Researcher: The target is the arabinose operon regulatory protein from Enterobacterales: MIEACQYVTNHLASEVKIEEVARHVCLSPSRLAHLFREQMGVNLLRWREDQRVIRAKLLLQTTQEPIASVGREVGYDDQLYFSRVFRKRVGVSPSDFRRRNQDAHDSLAAQTAWPLARSAIS

The starting minibinder is: AEEVERAIAALMPVQYGIKAVVTELERQSRAARAAGDDSLPSRRRDAIIAELHKIQHKGVDILQPLHVLLPFARREDAANN

Modeller: All structures and outcomes here are computed predictions, with nothing measured in a lab.

Researcher: The first mutant is Val60→Ala, in the binder's second helix. The valine rests against the target's Arg55, Leu58 and Leu59. What happens when it shrinks?

Modeller: The mutant ranks far lower than the starting design, which remains the parent sequence. No reliable binding arrangement emerges. Alanine probably leaves too little side chain to cover this largely hydrophobic patch.

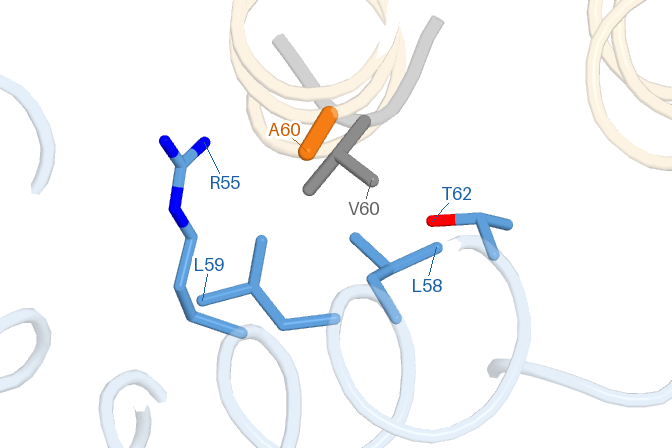
Val60→Ala, with the old side chain in gray, the new one in orange, and target Arg55, Leu58, Leu59 and Thr62 in blue. These views use one predicted model apiece and draw its polar contacts as dashes; the text follows the consensus of the predictions, so the two can differ.

Researcher: What about Met12→Asp with Ala20→Gly, in the first helix? Met12 grazes target Leu58, Gln61 and Thr62, and Ala20 just reaches target Ala109.

Modeller: The pair is expected to reduce affinity. Asp12 hydrogen-bonds to target His105, but binder Tyr16 stops packing against target Gln61. Losing methionine may matter, or glycine may loosen the helix; the effects cannot be separated.

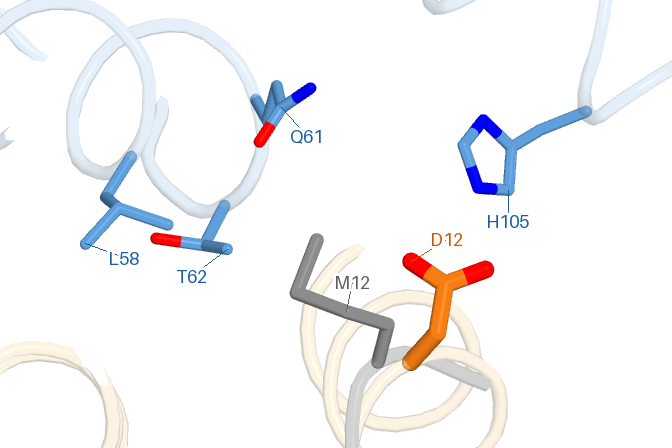
Met12→Asp, with target Leu58, Gln61, Thr62 and His105.

Researcher: Glu24, in the binder's first helix, has no lasting contact with the target. How does Glu24→Met fare?

Modeller: It ranks about level with the parent sequence and is not kept. Methionine finds no steady partner either, so this position seems to contribute little to the interface.

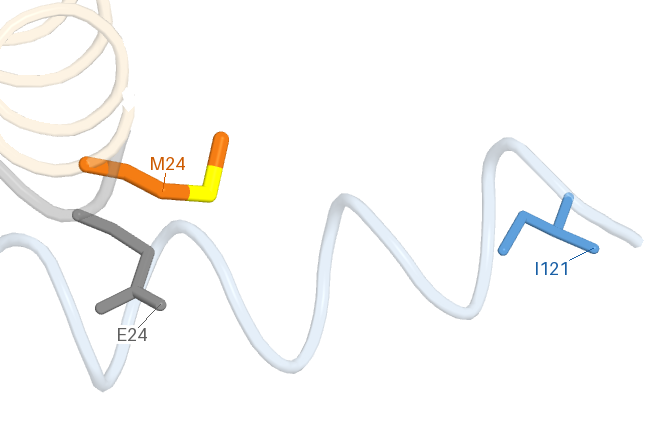
Glu24→Met, with target Ile121.

Researcher: And Pro71→Glu, in the second helix? That proline also makes no consistent target contact.

Modeller: This mutant outperforms the parent sequence in silico and replaces it. Glu71 lies against target Met40 and hydrogen-bonds to target Trp47, whose ring NH suits a carboxylate. Binder Arg75 also gains packing and a backbone hydrogen bond with Met40. These contacts may explain the gain, as may removing a proline from a helix.

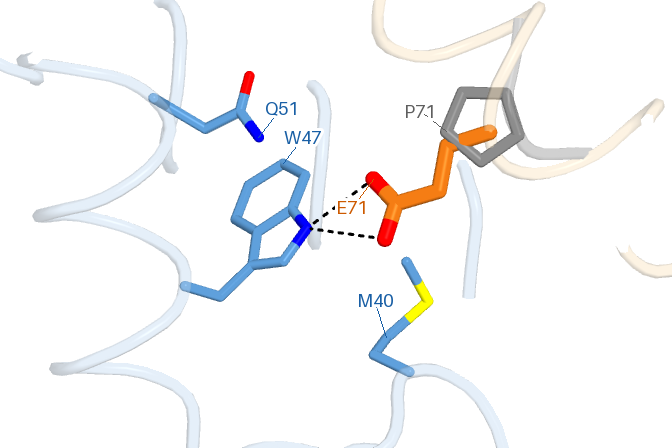
Pro71→Glu, with target Met40, Trp47 and Gln51.

Researcher: Met12→Phe puts a ring where methionine brushes target Leu58, Gln61 and Thr62. What is predicted?

Modeller: The mutant is expected to be a weaker binder. Phe12 does pack against Leu58 and Gln61, but binder Lys19 now sits near target Arg98. Repulsion between those positive charges may outweigh the added packing.

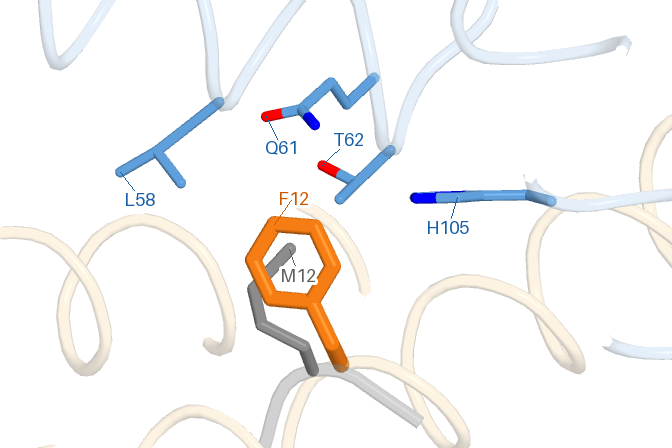
Met12→Phe, with target Leu58, Gln61, Thr62 and His105.

Researcher: Next come Gln56→Tyr and Glu71→Phe, in the second helix. Gln56 hydrogen-bonds to the backbone of target Thr62 and leans on target Thr63, while Glu71 engages target Met40 and Trp47.

Modeller: Together they underperform by a wide margin in silico, and the binder cannot be placed with confidence. Phenylalanine cannot reproduce the carboxylate's bond to Trp47, and tyrosine may be too bulky beside Thr62. Either change could be responsible.

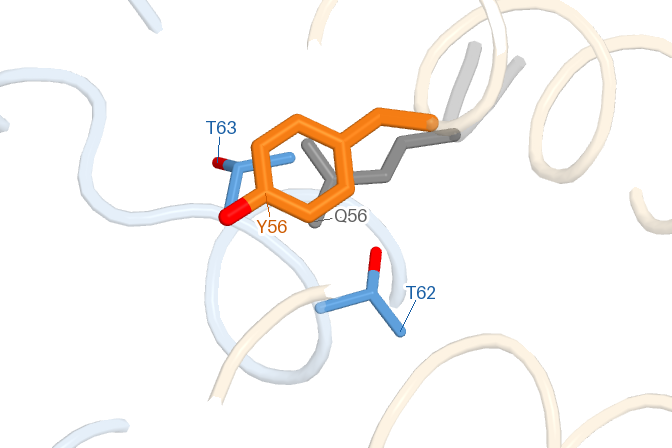
Gln56→Tyr, with target Thr62 and Thr63.

Researcher: Binder Gln15, in the first helix, sits against target Thr62. What does Gln15→Asn do?

Modeller: It ranks lower. The shorter amide still reaches Thr62, so the local contact does not explain the drop. Binder Lys19 again approaches target Arg98, which may be unfavorable.

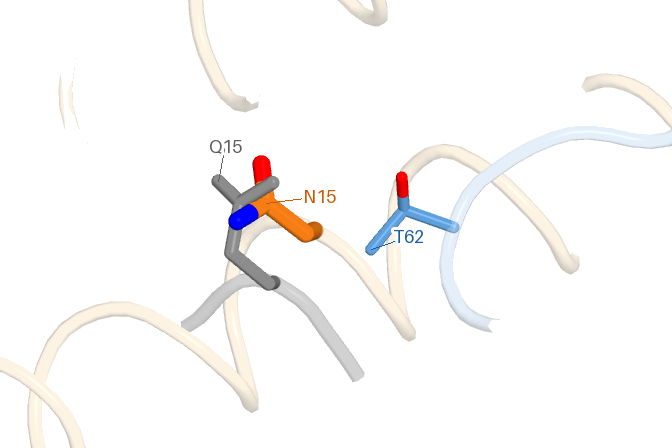
Gln15→Asn, with target Thr62.

Researcher: How about Lys19→Glu with His67→Phe, one in each helix? Lys19 touches target Gln61 and Thr62 and hydrogen-bonds to the target's Gln102 and Gln61 backbone. His67 rests on target Ile54 and Leu58.

Modeller: This mutant is expected to be a much weaker binder. Phe67 keeps both partners, while Glu19 contacts target Thr62, Thr63 and His105 and hydrogen-bonds to target Gln64. Hydrogen bonds vanish from binder Thr23 to target Gln64, and from binder Gln64 and Arg75 to the target backbone at Gln51 and Gln39, respectively. Glutamate cannot donate hydrogen bonds as lysine does, which may shift the interface, though Phe67 could share the blame.

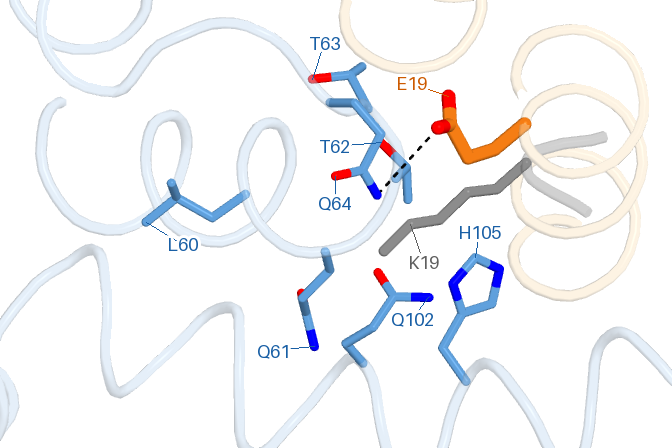
Lys19→Glu, with target Gln61, Thr62, Thr63, Gln64, Gln102 and His105.

Researcher: Pro65→Asp changes a second-helix residue with no stable target contact. Where does it rank?

Modeller: Higher, and it becomes the parent sequence, with Glu71 retained. Asp65 only skims target Thr9, and binder His67 loses its packing on target Leu58, so contacts hardly account for the gain. Replacing proline restores a backbone NH, which plausibly makes the helix more regular.

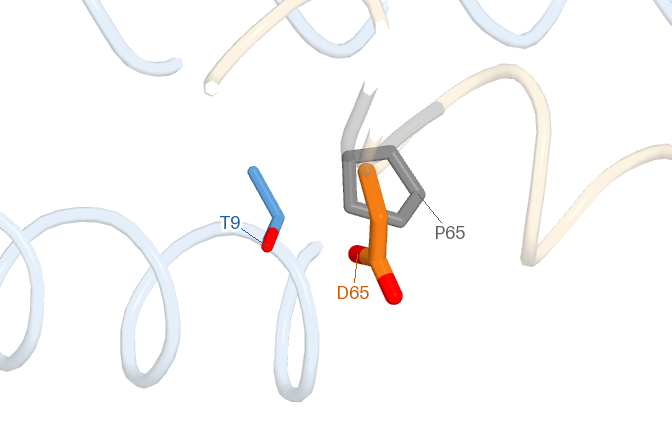
Pro65→Asp, with target Thr9.

Researcher: In the first helix, Ala9→Glu comes with Pro13→Glu. Neither original residue holds a contact with the target.

Modeller: The pair is expected to enhance affinity, and both changes join the parent sequence. Glu9 has no steady partner, Glu13 only grazes target His105, and binder Met12 now packs against target Thr62. Proline removal may again help the helix, but neither change can be credited alone.

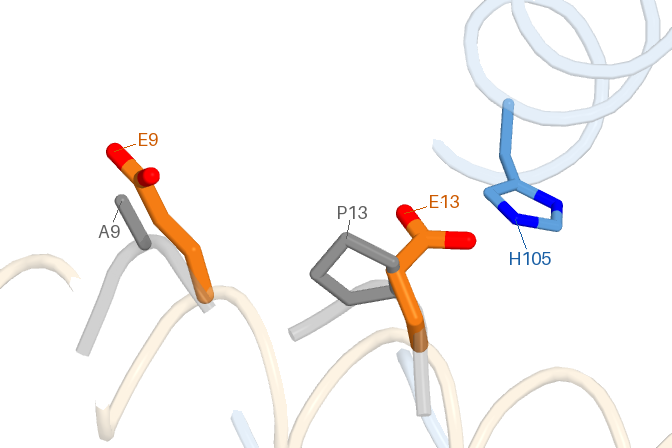
Pro13→Glu and Ala9→Glu, with target His105.

Researcher: Binder Arg75, late in the second helix, lies against target Gln39 and Met40 and hydrogen-bonds to their backbones. What follows from Arg75→Phe?

Modeller: Predicted affinity is about unchanged, and arginine stays. Phe75 gives up the hydrogen bonds but still rests on Met40. Contact between the ring and methionine may compensate.

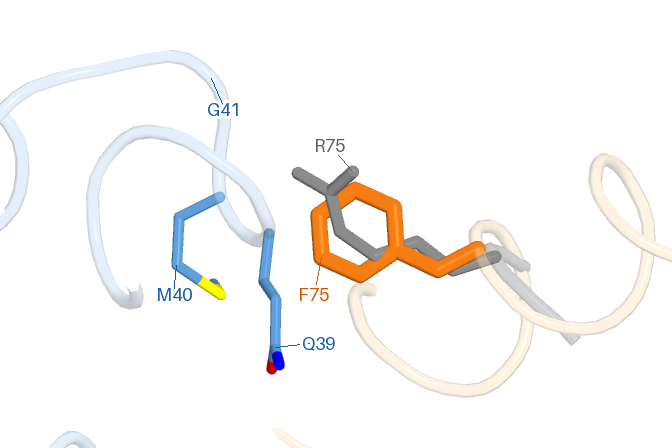
Arg75→Phe, with target Gln39, Met40 and Gly41.

Researcher: Then Leu63→Tyr with Phe72→Met, in the same helix? Leu63 meets target Leu58, and Phe72 nestles among target Met1, Ile2, Cys5 and Met40.

Modeller: That mutant ranks far lower. Tyr63 still meets Leu58, while Met72 keeps its other partners but loses Cys5. Binder Met12 also comes away from target Gln61. A flexible methionine may fill the hydrophobic site less well than a ring, or tyrosine may fit poorly beside Leu58.

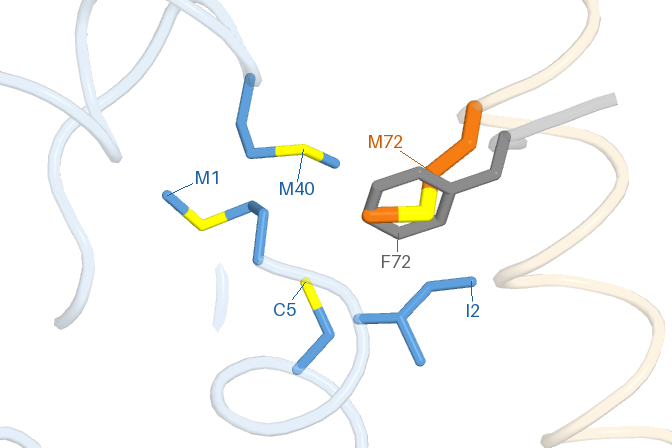
Phe72→Met, with target Met1, Ile2, Cys5 and Met40.

Researcher: Gln56→Ser and Gln64→Asn shorten two second-helix side chains. Gln56 contacts the target's Thr62 backbone and Thr63. Binder Gln64 touches target Thr9 and Arg55, hydrogen-bonding to that arginine and the target's Gln51 backbone.

Modeller: These changes are expected to reduce affinity sharply. Ser56 scarcely reaches Thr62 and Thr63, and Asn64 holds Arg55 but loses Thr9 and Gln51. Both remain polar, which suggests that reach matters at one or both positions.

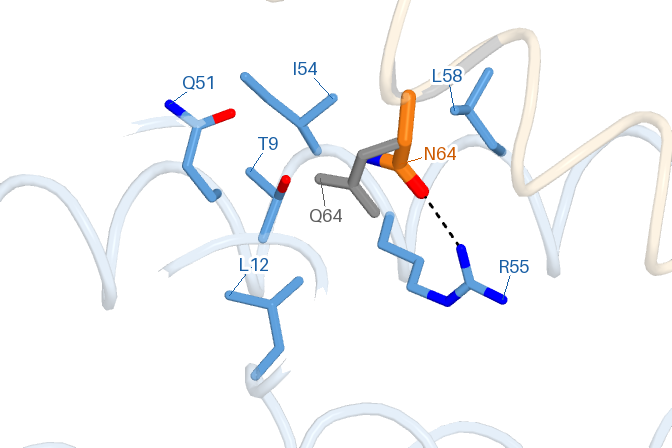
Binder Gln64→Asn, with target Thr9, Gln51 and Arg55 among the residues drawn.

Researcher: Binder His67 now packs only against target Ile54. What about His67→Val?

Modeller: It performs about the same in silico, so histidine is retained. Val67 contacts target Ile54 and Ile121. A small hydrophobic side chain seems to serve as well as histidine beside these nonpolar residues.

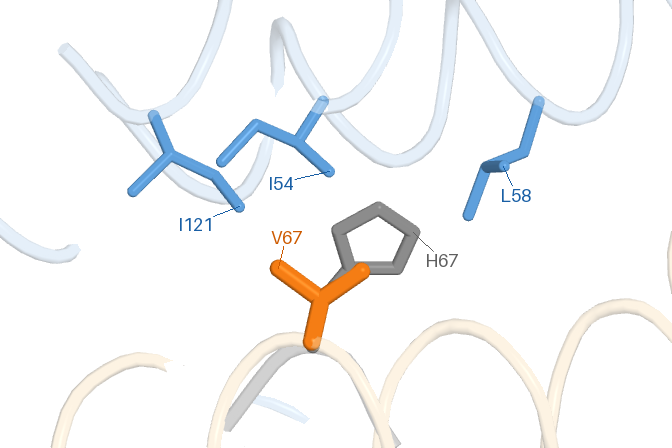
His67→Val, with target Ile54, Leu58 and Ile121.

Researcher: And Gln56→Trp with Phe72→Asp? These replace the glutamine at target Thr62 and Thr63, and the ring among target Met1, Ile2, Cys5 and Met40.

Modeller: A far weaker binder is expected, and the prediction settles on no dependable complex. Burying aspartate's charge in a hydrophobic site is probably costly, and tryptophan may crowd the target's loop. Their separate shares are unknown.

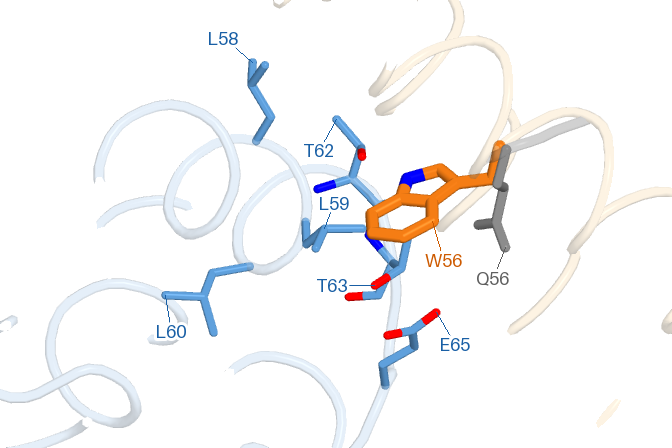
Gln56→Trp laid onto the parent sequence's pose, with target Leu58, Leu59, Leu60, Thr62, Thr63 and Glu65.

Researcher: What of Tyr16→Leu with Glu71→Pro? Tyr16, in the first helix, hydrogen-bonds to target Gln61 and Asn101 and lies against target Gln61 and His105. Glu71 contacts target Met40 and Trp47.

Modeller: The mutant ranks about level, and the parent sequence stands. Leu16 keeps only His105, and Pro71 has no steady partner. The contacts do not explain this tolerance, given the earlier gain from Glu71. Leucine might offset a loss, or Glu71 might matter less in this background.

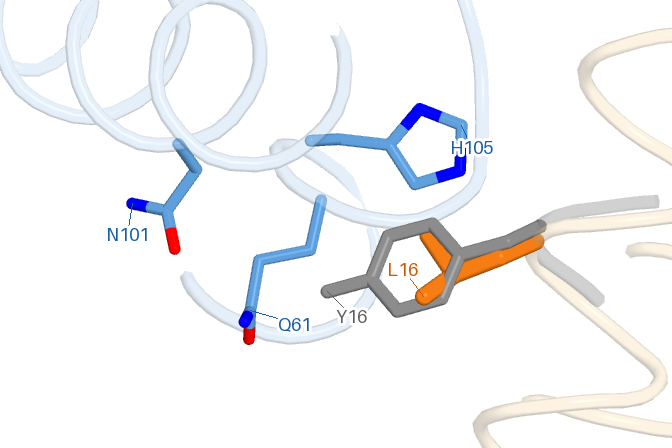
Tyr16→Leu, with target Gln61, Asn101 and His105.

Researcher: Which design is best overall?

Modeller: The one carrying Ala9→Glu, Pro13→Glu, Pro65→Asp and Pro71→Glu. It ranks far higher than the start, with a confidently predicted interface. Its sequence is: AEEVERAIEALMEVQYGIKAVVTELERQSRAARAAGDDSLPSRRRDAIIAELHKIQHKGVDILQDLHVLLEFARREDAANN

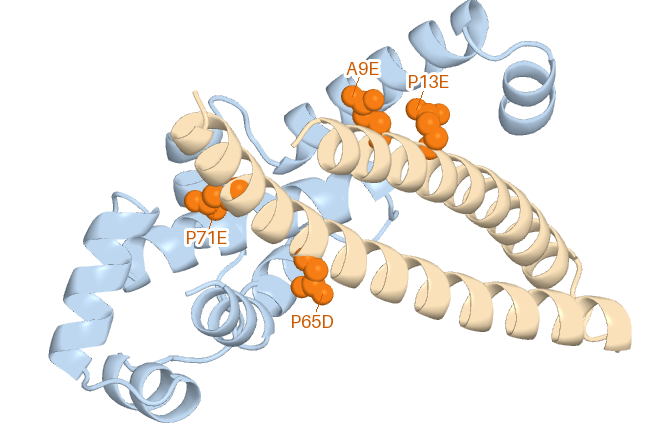
The final complex, with the target pale blue, the binder pale orange and side chains that differ from the start as orange spheres.

Researcher: What does this target want from a binder?

Modeller: The predictions favor a second helix that covers two hydrophobic patches. Binder Val60, the clearest single requirement, sits on target Arg55, Leu58 and Leu59, with binder Leu63 alongside. Binder Phe72 supplies a ring for target Met1, Ile2, Cys5 and Met40. Glutamines at binder positions 56 and 64 appear to have the length to reach the target's backbone, though the evidence for positions 56, 63, 64 and 72 comes only from paired changes.

Around this core, the modelled binder pairs Asp61 with target Arg55, His57 with target Glu65 and Glu73, and Val68 with target Trp47, none tested by a change. In the first helix, the predictions favor keeping Met12, Gln15 and probably Lys19 against target Gln61 and Thr62. Binder positions 24, 67 and 75 tolerate methionine, valine and phenylalanine, respectively.

Every gain includes replacing a helical proline with an acidic residue, although proline's return at 71 is tolerated alongside Leu16. The predictions argue against shrinking Val60 and, less certainly, against a charge at 72, a negative charge at 19, shorter side chains at 56 and 64, or bulky rings at 56.